Scientist: This site on phosphinothricin acetyltransferase from Sulfitobacter mixes arginines with exposed hydrophobic side chains, so an antibody Fv has to accommodate both charge and grease.

The target sequence is: MIRDTTATFTTVEKSDEDLQTLMQTRSDAFLVADVDGGCVGFITWGAFRAGPGYVHTAEHSIITVPERGAGRALMNAAMVQAQSQGIHVMVAGISAENTVALAFHRRLGFAKTGHLPQVGRKDGRWIDLILMSRELLKP

The starting Fv is: VH: QVQLQESGPGLVKPSETLSLTCTVSGSSISDYAWHWVRQPPGKGLEGLGVITFDGDADYNSALMSRVTISKDNSKSQVSLKMSSLTAADTAVYYCARDEKSTYIDVWGQGTTVTVSS VL: DIQMTQSPSSLSASLGDRVTISCSASQGIIGDLNWYQQKPDGTVKLLIYYASKLQSGVPSRFSGSGSGTDYTLTISSLQPEDIATYYCQQSFDYPATFGGGTKLEIK

Predicted structure:
Amino acid sequence: MIRDTTATFTTVEKSDEDLQTLMQTRSDAFLVADVDGGCVGFITWGAFRAGPGYVHTAEHSIITVPERGAGRALMNAAMVQAQSQGIHVMVAGISAENTVALAFHRRLGFAKTGHLPQVGRKDGRWIDLILMSRELLKP
Amino acid sequence: QVQLQESGPGLVKPSETLSLTCTVSGSSISDYAWHWVRQPPGKGLEGLGVITFDGDADYNSALMSRVTISKDNSKSQVSLKMSSLTAADTAVYYCARDEKSTYIDVWGQGTTVTVSS
Amino acid sequence: DIQMTQSPSSLSASLGDRVTISCSASQGIIGDLNWYQQKPDGTVKLLIYYASKLQSGVPSRFSGSGSGTDYTLTISSLQPEDIATYYCQQSFDYPATFGGGTKLEIK
């Protein structure tokens, strides 16, 4: 079973402290994938943008180690839970260079809905940000 | 203007392998996902599997050991192979286009396959 | 795989009647539910996608609703050309799975 809500994570180097903060502040919006007692990934979501007009739009972050099906299971479980919380749209901000993440989200029904040229900077070059979003139909 | 045409043998013997081809006109192969769906006589629609834009496939769990879906972008074809046929595999077989991984918007006309000795 | 249960399996109604067909999923599918019409000659077409959105060219007497696990197709005033078998199908998680179908006849 991949949809495990156990709040145990250790896979991201600078994020141990960040993960503890996220787990404390997003307890209803944090899911963990566990295989044989080992964490293989997590997903969390929170406000896409400040303001009362955006309370139904969430931005998610998903990280997995190389494990078949973990990302799909995490994303599916998150979409069900976010919908139950009144989230209408989920958004991901993905580097245009991350073709794996772009394909992953496309397979799961996300569409490219925004392209922000050159808003990122990495290794001395400008990087485009792709926004991908998916509607979660209201219950 | 989008047309899907299934082709293959109408009669196949038990234990043999079924090979069906869906020829697509008016649409790219690489931008969509493609389903194979069958309907046994007097029964409902049963999804066999799907191949996505990137060539990855997901199969009906009850049939996955016997089913392979592939595509050939240069020939505008999507193919189905199903091994170890039995009489229970007698059905009309449809190919279908999946719009943006959300719904099937174009269906083929279907091809009848009878598995009989 | 997500199991889809459709009811009734057959239905007989008079012209002009309001017809309702139900579909239930074995888990939440967040409205990723489509409805198809299969005419007696075997041709299949999309009617409704995302639970409630009407496909182009489909008469407005068709509508869909539902959320979570439970979904409904409604024909507000049955017409002779609506003689068909109707299928729900979830698109939340591949492979696509279909309900068992509802054969609609006009008495």

How do they meet?

Colleague: The structures and all effects on binding come from a structure prediction model, so they are presumably sensible guesses rather than measurements. Numbering runs sequentially along each chain.

Heavy-chain F53 rests against a target helix at A103, R106 and R107, while heavy-chain D54 and D58 form salt bridges with target R107 and R72, respectively. Light-chain I30 and F92 cover another helix around target V80, and light-chain D32 and D93 pair with target R134 and R72. Each round mutates the template, meaning the best design so far.

Scientist: What does heavy-chain D56L do in CDR-H2?

Colleague: It ranks about level with the template and is not kept. The aspartate only grazes target R107, whereas leucine packs against it. Elsewhere, the backbone hydrogen bond from light-chain Y94 to target R72 disappears, which may offset the added packing.

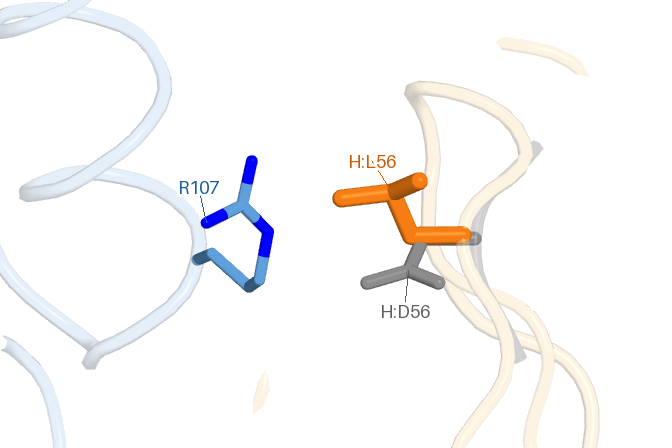
Heavy-chain D56L beside target R107, with the old side chain gray, the new one orange and target residues blue. Each close-up shows one of several predicted models, with close polar atoms joined by dashes; the description keeps to bonds found in a majority of the models.

Scientist: And light-chain I30L, in CDR-L1?

Colleague: It is predicted to bind far worse. Isoleucine lies against target M79, V80 and Q83, with its backbone hydrogen-bonded to Q83. With leucine, the Fv cannot be placed reliably. The two are equal in size, so the position of the branch probably matters against this helix.

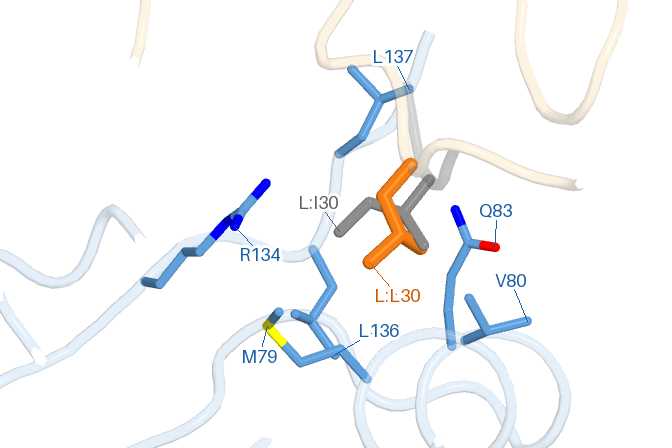
Light-chain I30L with target M79, V80, Q83 and nearby residues.

Scientist: What about its neighbor, with light-chain G31A?

Colleague: That scores far below the template. Glycine just brushes target Q83 and L137, and the alanine variant has no dependable binding arrangement. Perhaps there is no room for a methyl group, or the loop needs a backbone shape that glycine adopts more easily.

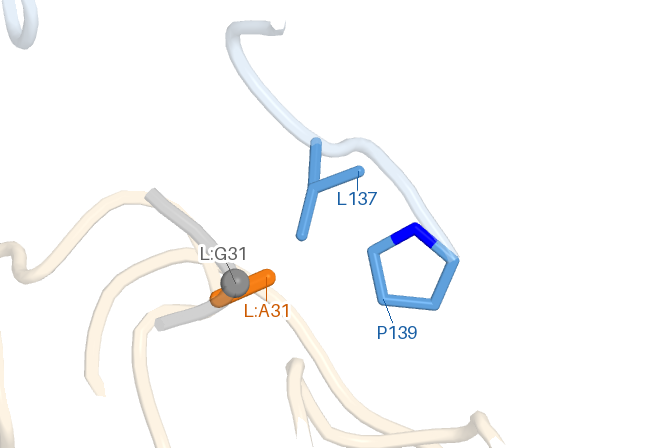
Light-chain G31A with target L137 and P139.

Scientist: How does light-chain S91D fare in CDR-L3?

Colleague: The ranking is essentially unchanged, so serine stays. Neither residue touches the target consistently. Elsewhere, heavy-chain T52 and D58 gain polar contacts with target R107, and light-chain I30 reaches target L136, while heavy-chain D31 loses its backbone hydrogen bond to target R106. The reshuffling brings no net predicted benefit.

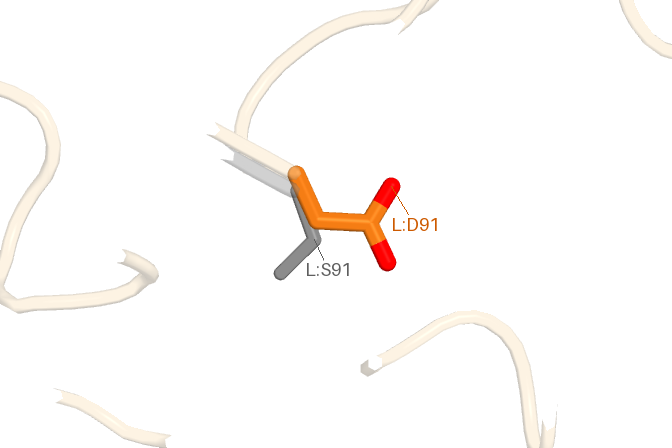
Light-chain S91D, with no target residue close enough to draw.

Scientist: Back in CDR-L1, what happens with light-chain D32Y?

Colleague: The calculation strongly disfavors it. Aspartate forms a salt bridge with R134 on a target strand, and tyrosine yields no trustworthy complex. Replacing a small negative group with a large neutral ring probably leaves that arginine without its partner.

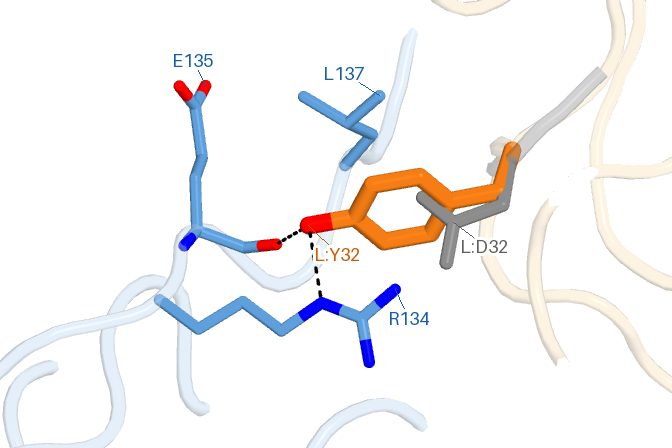
Light-chain D32Y with target R134, E135 and L137.

Scientist: And light-chain D32F at the same position?

Colleague: It ranks lower than the template. The Fv binds in a different modelled orientation, with phenylalanine against target A73, N76 and A77 and the bridge to R134 gone. Both aromatic mutations suggest that the aspartate helps hold the original arrangement.

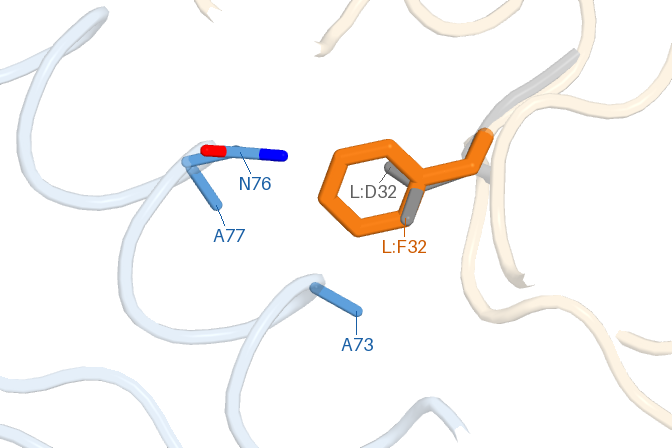
Light-chain D32F in overlaid binders, with target A73, N76 and A77.

Scientist: What comes of light-chain F92W in CDR-L3?

Colleague: Predicted binding is much worse. Phenylalanine sits against target N76 and V80, but no convincing placement emerges with tryptophan. Its larger double ring may not fit the space beside the helix.

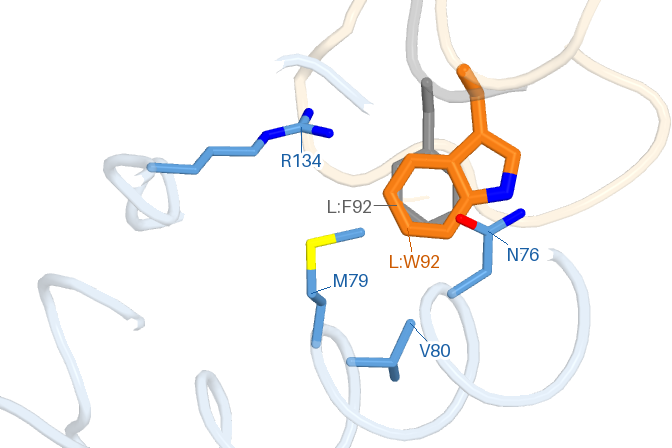
Light-chain F92W with target N76, M79, V80 and R134.

Scientist: How does the round with light-chain G31W go?

Colleague: It ranks far lower. Glycine's faint contacts with target Q83 and L137 give way to an uncertain complex. Since both a tiny side chain and a huge one are disfavored, this CDR-L1 position seems to need glycine itself.

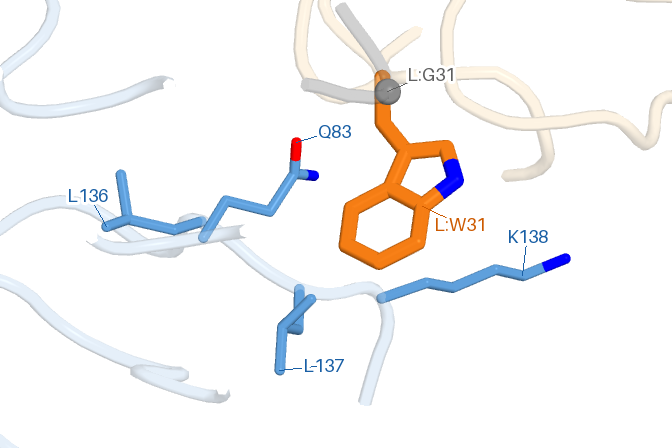
Light-chain G31W with target Q83, L136, L137 and K138.

Scientist: What about light-chain Y50T, in CDR-L2?

Colleague: It scores about the same, and the template keeps tyrosine. Both side chains lean on target L137, so the aromatic ring appears dispensable for that contact.

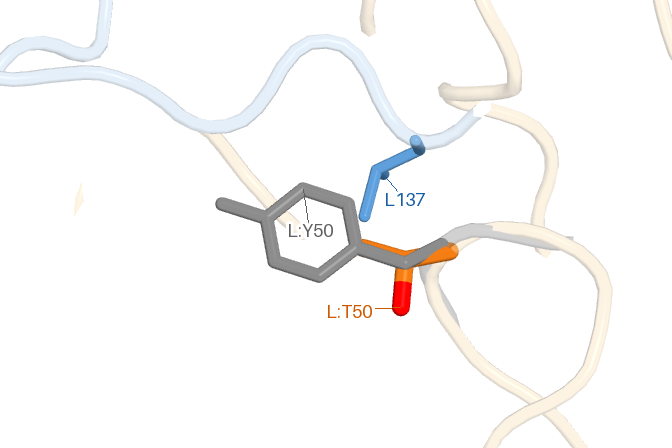
Light-chain Y50T with target L137.

Scientist: Where does heavy-chain F53M in CDR-H2 rank?

Colleague: Below the template. Phenylalanine spans target A103, R106 and R107, while methionine retains only R106. Heavy-chain D54 gains a salt bridge to that arginine, but heavy-chain D31 loses its backbone hydrogen bond to it. A slender, flexible side chain seems to cover this helix less well than the phenyl ring.

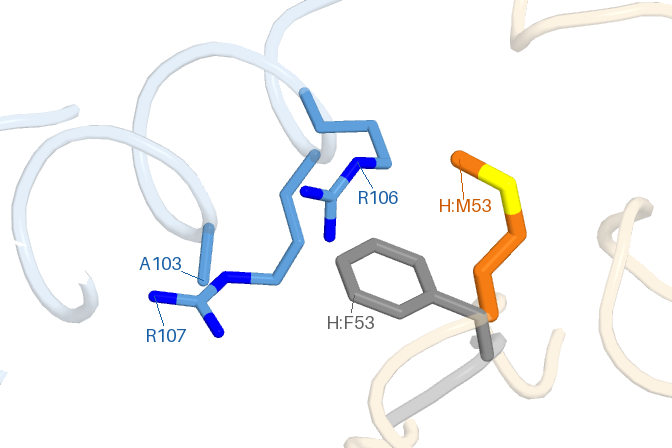
Heavy-chain F53M with target A103, R106 and R107.

Scientist: And light-chain F92L?

Colleague: It is heavily disfavored by the calculation. The ring that meets target N76 and V80 is gone, and the Fv has no reliable position. With tryptophan also disfavored, the likely requirement is phenylalanine's particular size and flat shape, beyond hydrophobicity alone.

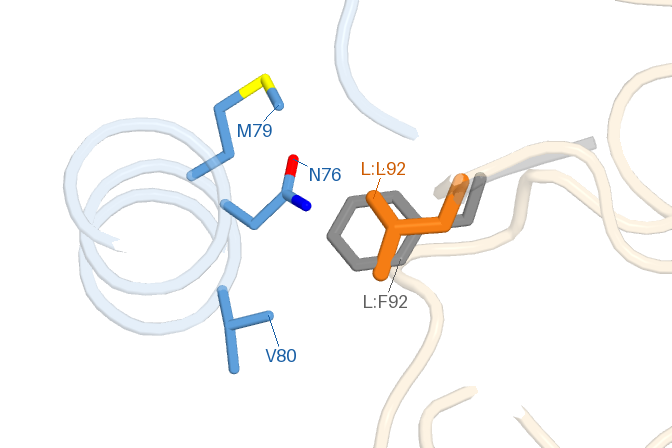
Light-chain F92L with target N76, M79 and V80.

Scientist: What does heavy-chain T52F do in CDR-H2?

Colleague: It is predicted to bind better and becomes the new template. Threonine hardly reaches target R107, whereas phenylalanine packs against it. Arginine offers a hydrocarbon stem and a flat, charged tip, both of which suit an aromatic ring, and that plausibly explains the gain.

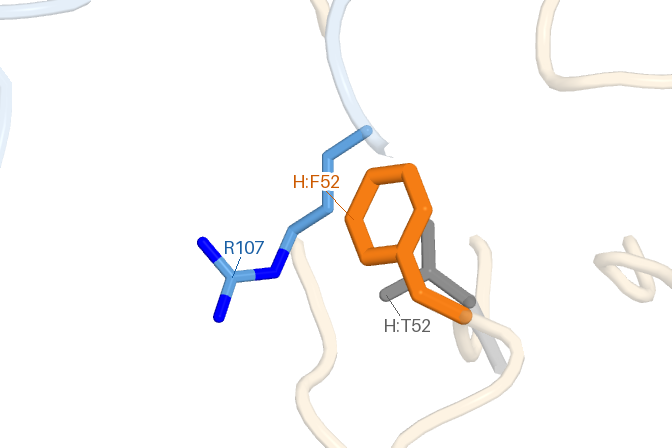
Heavy-chain T52F with target R107.

Scientist: On that template, how does heavy-chain F53W fare?

Colleague: It scores far below it. Here heavy-chain F53 touches target A103 and R106, while tryptophan touches R106 and R107. Like methionine, it gives up A103, so a close fit at that small residue may matter, although the contacts alone do not explain so large a drop.

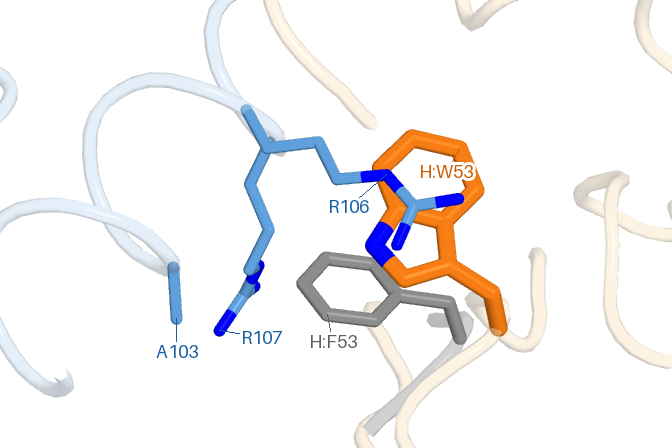
Heavy-chain F53W with target A103, R106 and R107.

Scientist: What about heavy-chain F52M?

Colleague: That mutation ranks lower, so phenylalanine stays. Both side chains lie against target R107, so simply touching it does not account for the difference. Phenylalanine outranks threonine and methionine here, which suggests that an aromatic face is what counts.

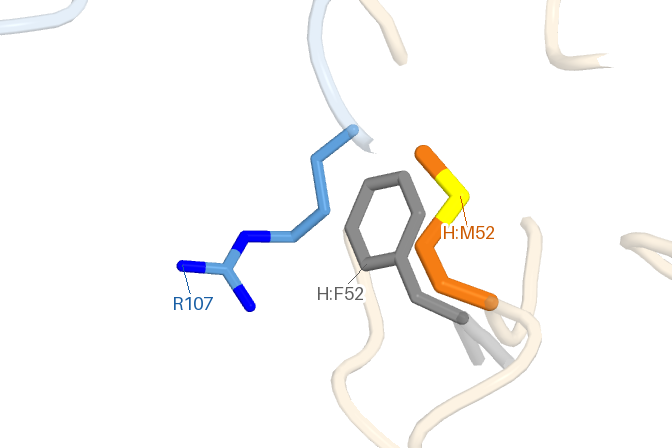
Heavy-chain F52M with target R107.

Scientist: What is the result of heavy-chain D56L on the current template?

Colleague: The calculation favors it, and it is carried forward alongside heavy-chain T52F. In this background, the aspartate forms salt bridges with target R68 and R107 and also packs against R107. Leucine keeps only the packing, so the contacts do not readily explain the gain.

The same mutation is neutral when heavy-chain position 52 is threonine, so its benefit depends on context. Possibly leucine and the new phenylalanine together make a better nonpolar surface for the arginine's stem.

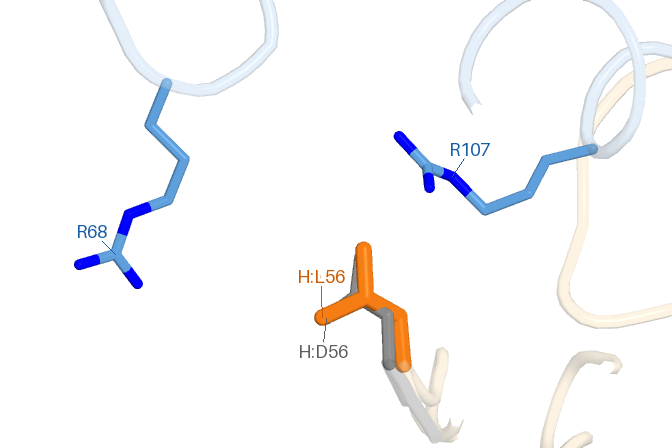
Heavy-chain D56L with target R68 and R107.

Scientist: How about light-chain D93T in CDR-L3?

Colleague: It is expected to bind worse. Aspartate makes a salt bridge with target R72 and a hydrogen bond with N76, while threonine merely skims N76. Light-chain Y94 also loses its backbone hydrogen bond to R72, and heavy-chain F53 and S101 lose contacts with target R107. The aspartate may therefore help seat both chains.

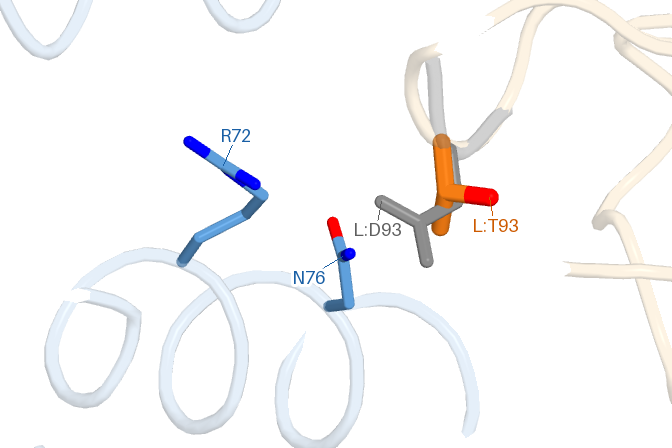
Light-chain D93T with target R72 and N76.

Scientist: And heavy-chain D54N, in CDR-H2?

Colleague: It ranks far lower than the template. Aspartate forms a salt bridge with target R107, and the asparagine variant gives no credible complex. Because the shape hardly changes, the lost negative charge is the likeliest cause.

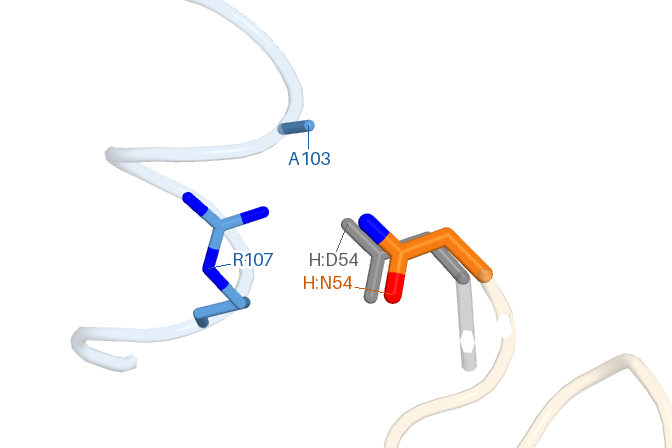
Heavy-chain D54N laid onto the template's pose, with target A103 and R107.

Scientist: Which design is best overall?

Colleague: The one carrying heavy-chain T52F/D56L: VH: QVQLQESGPGLVKPSETLSLTCTVSGSSISDYAWHWVRQPPGKGLEGLGVIFFDGLADYNSALMSRVTISKDNSKSQVSLKMSSLTAADTAVYYCARDEKSTYIDVWGQGTTVTVSS VL: DIQMTQSPSSLSASLGDRVTISCSASQGIIGDLNWYQQKPDGTVKLLIYYASKLQSGVPSRFSGSGSGTDYTLTISSLQPEDIATYYCQQSFDYPATFGGGTKLEIK

It is predicted to bind far better than the starting Fv, with moderate confidence in the modelled interface.

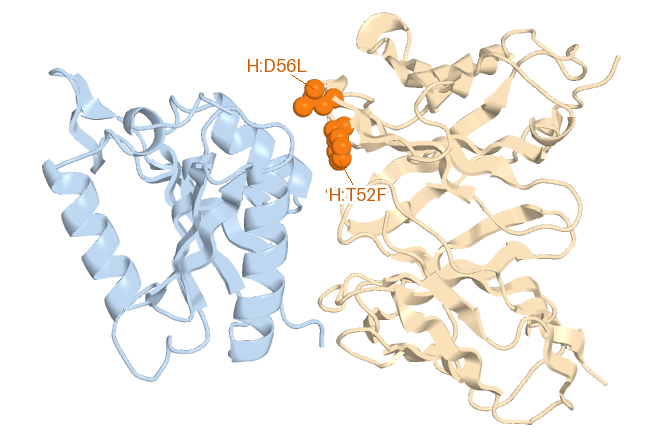
The whole final complex, with the target pale blue, the binder pale orange and heavy-chain T52F/D56L as orange spheres.

Scientist: So what does this target want from a binder?

Colleague: The predictions favor aspartates at heavy-chain 54, light-chain 32 and light-chain 93, facing target R107, R134 and R72, respectively. Around R107 they also favor packing, from phenylalanine at heavy-chain 52 and, with that ring present, leucine at heavy-chain 56. Not every salt bridge to an arginine needs keeping.

Against the helices, they favor specific shapes: phenylalanine at heavy-chain 53 and light-chain 92, isoleucine at light-chain 30, and glycine at light-chain 31. Light-chain 50 and 91 each tolerate the one mutation tried, without gain. The predictions argue against neutralizing those three aspartates, adding a side chain to that glycine, or treating similar hydrophobic residues as interchangeable.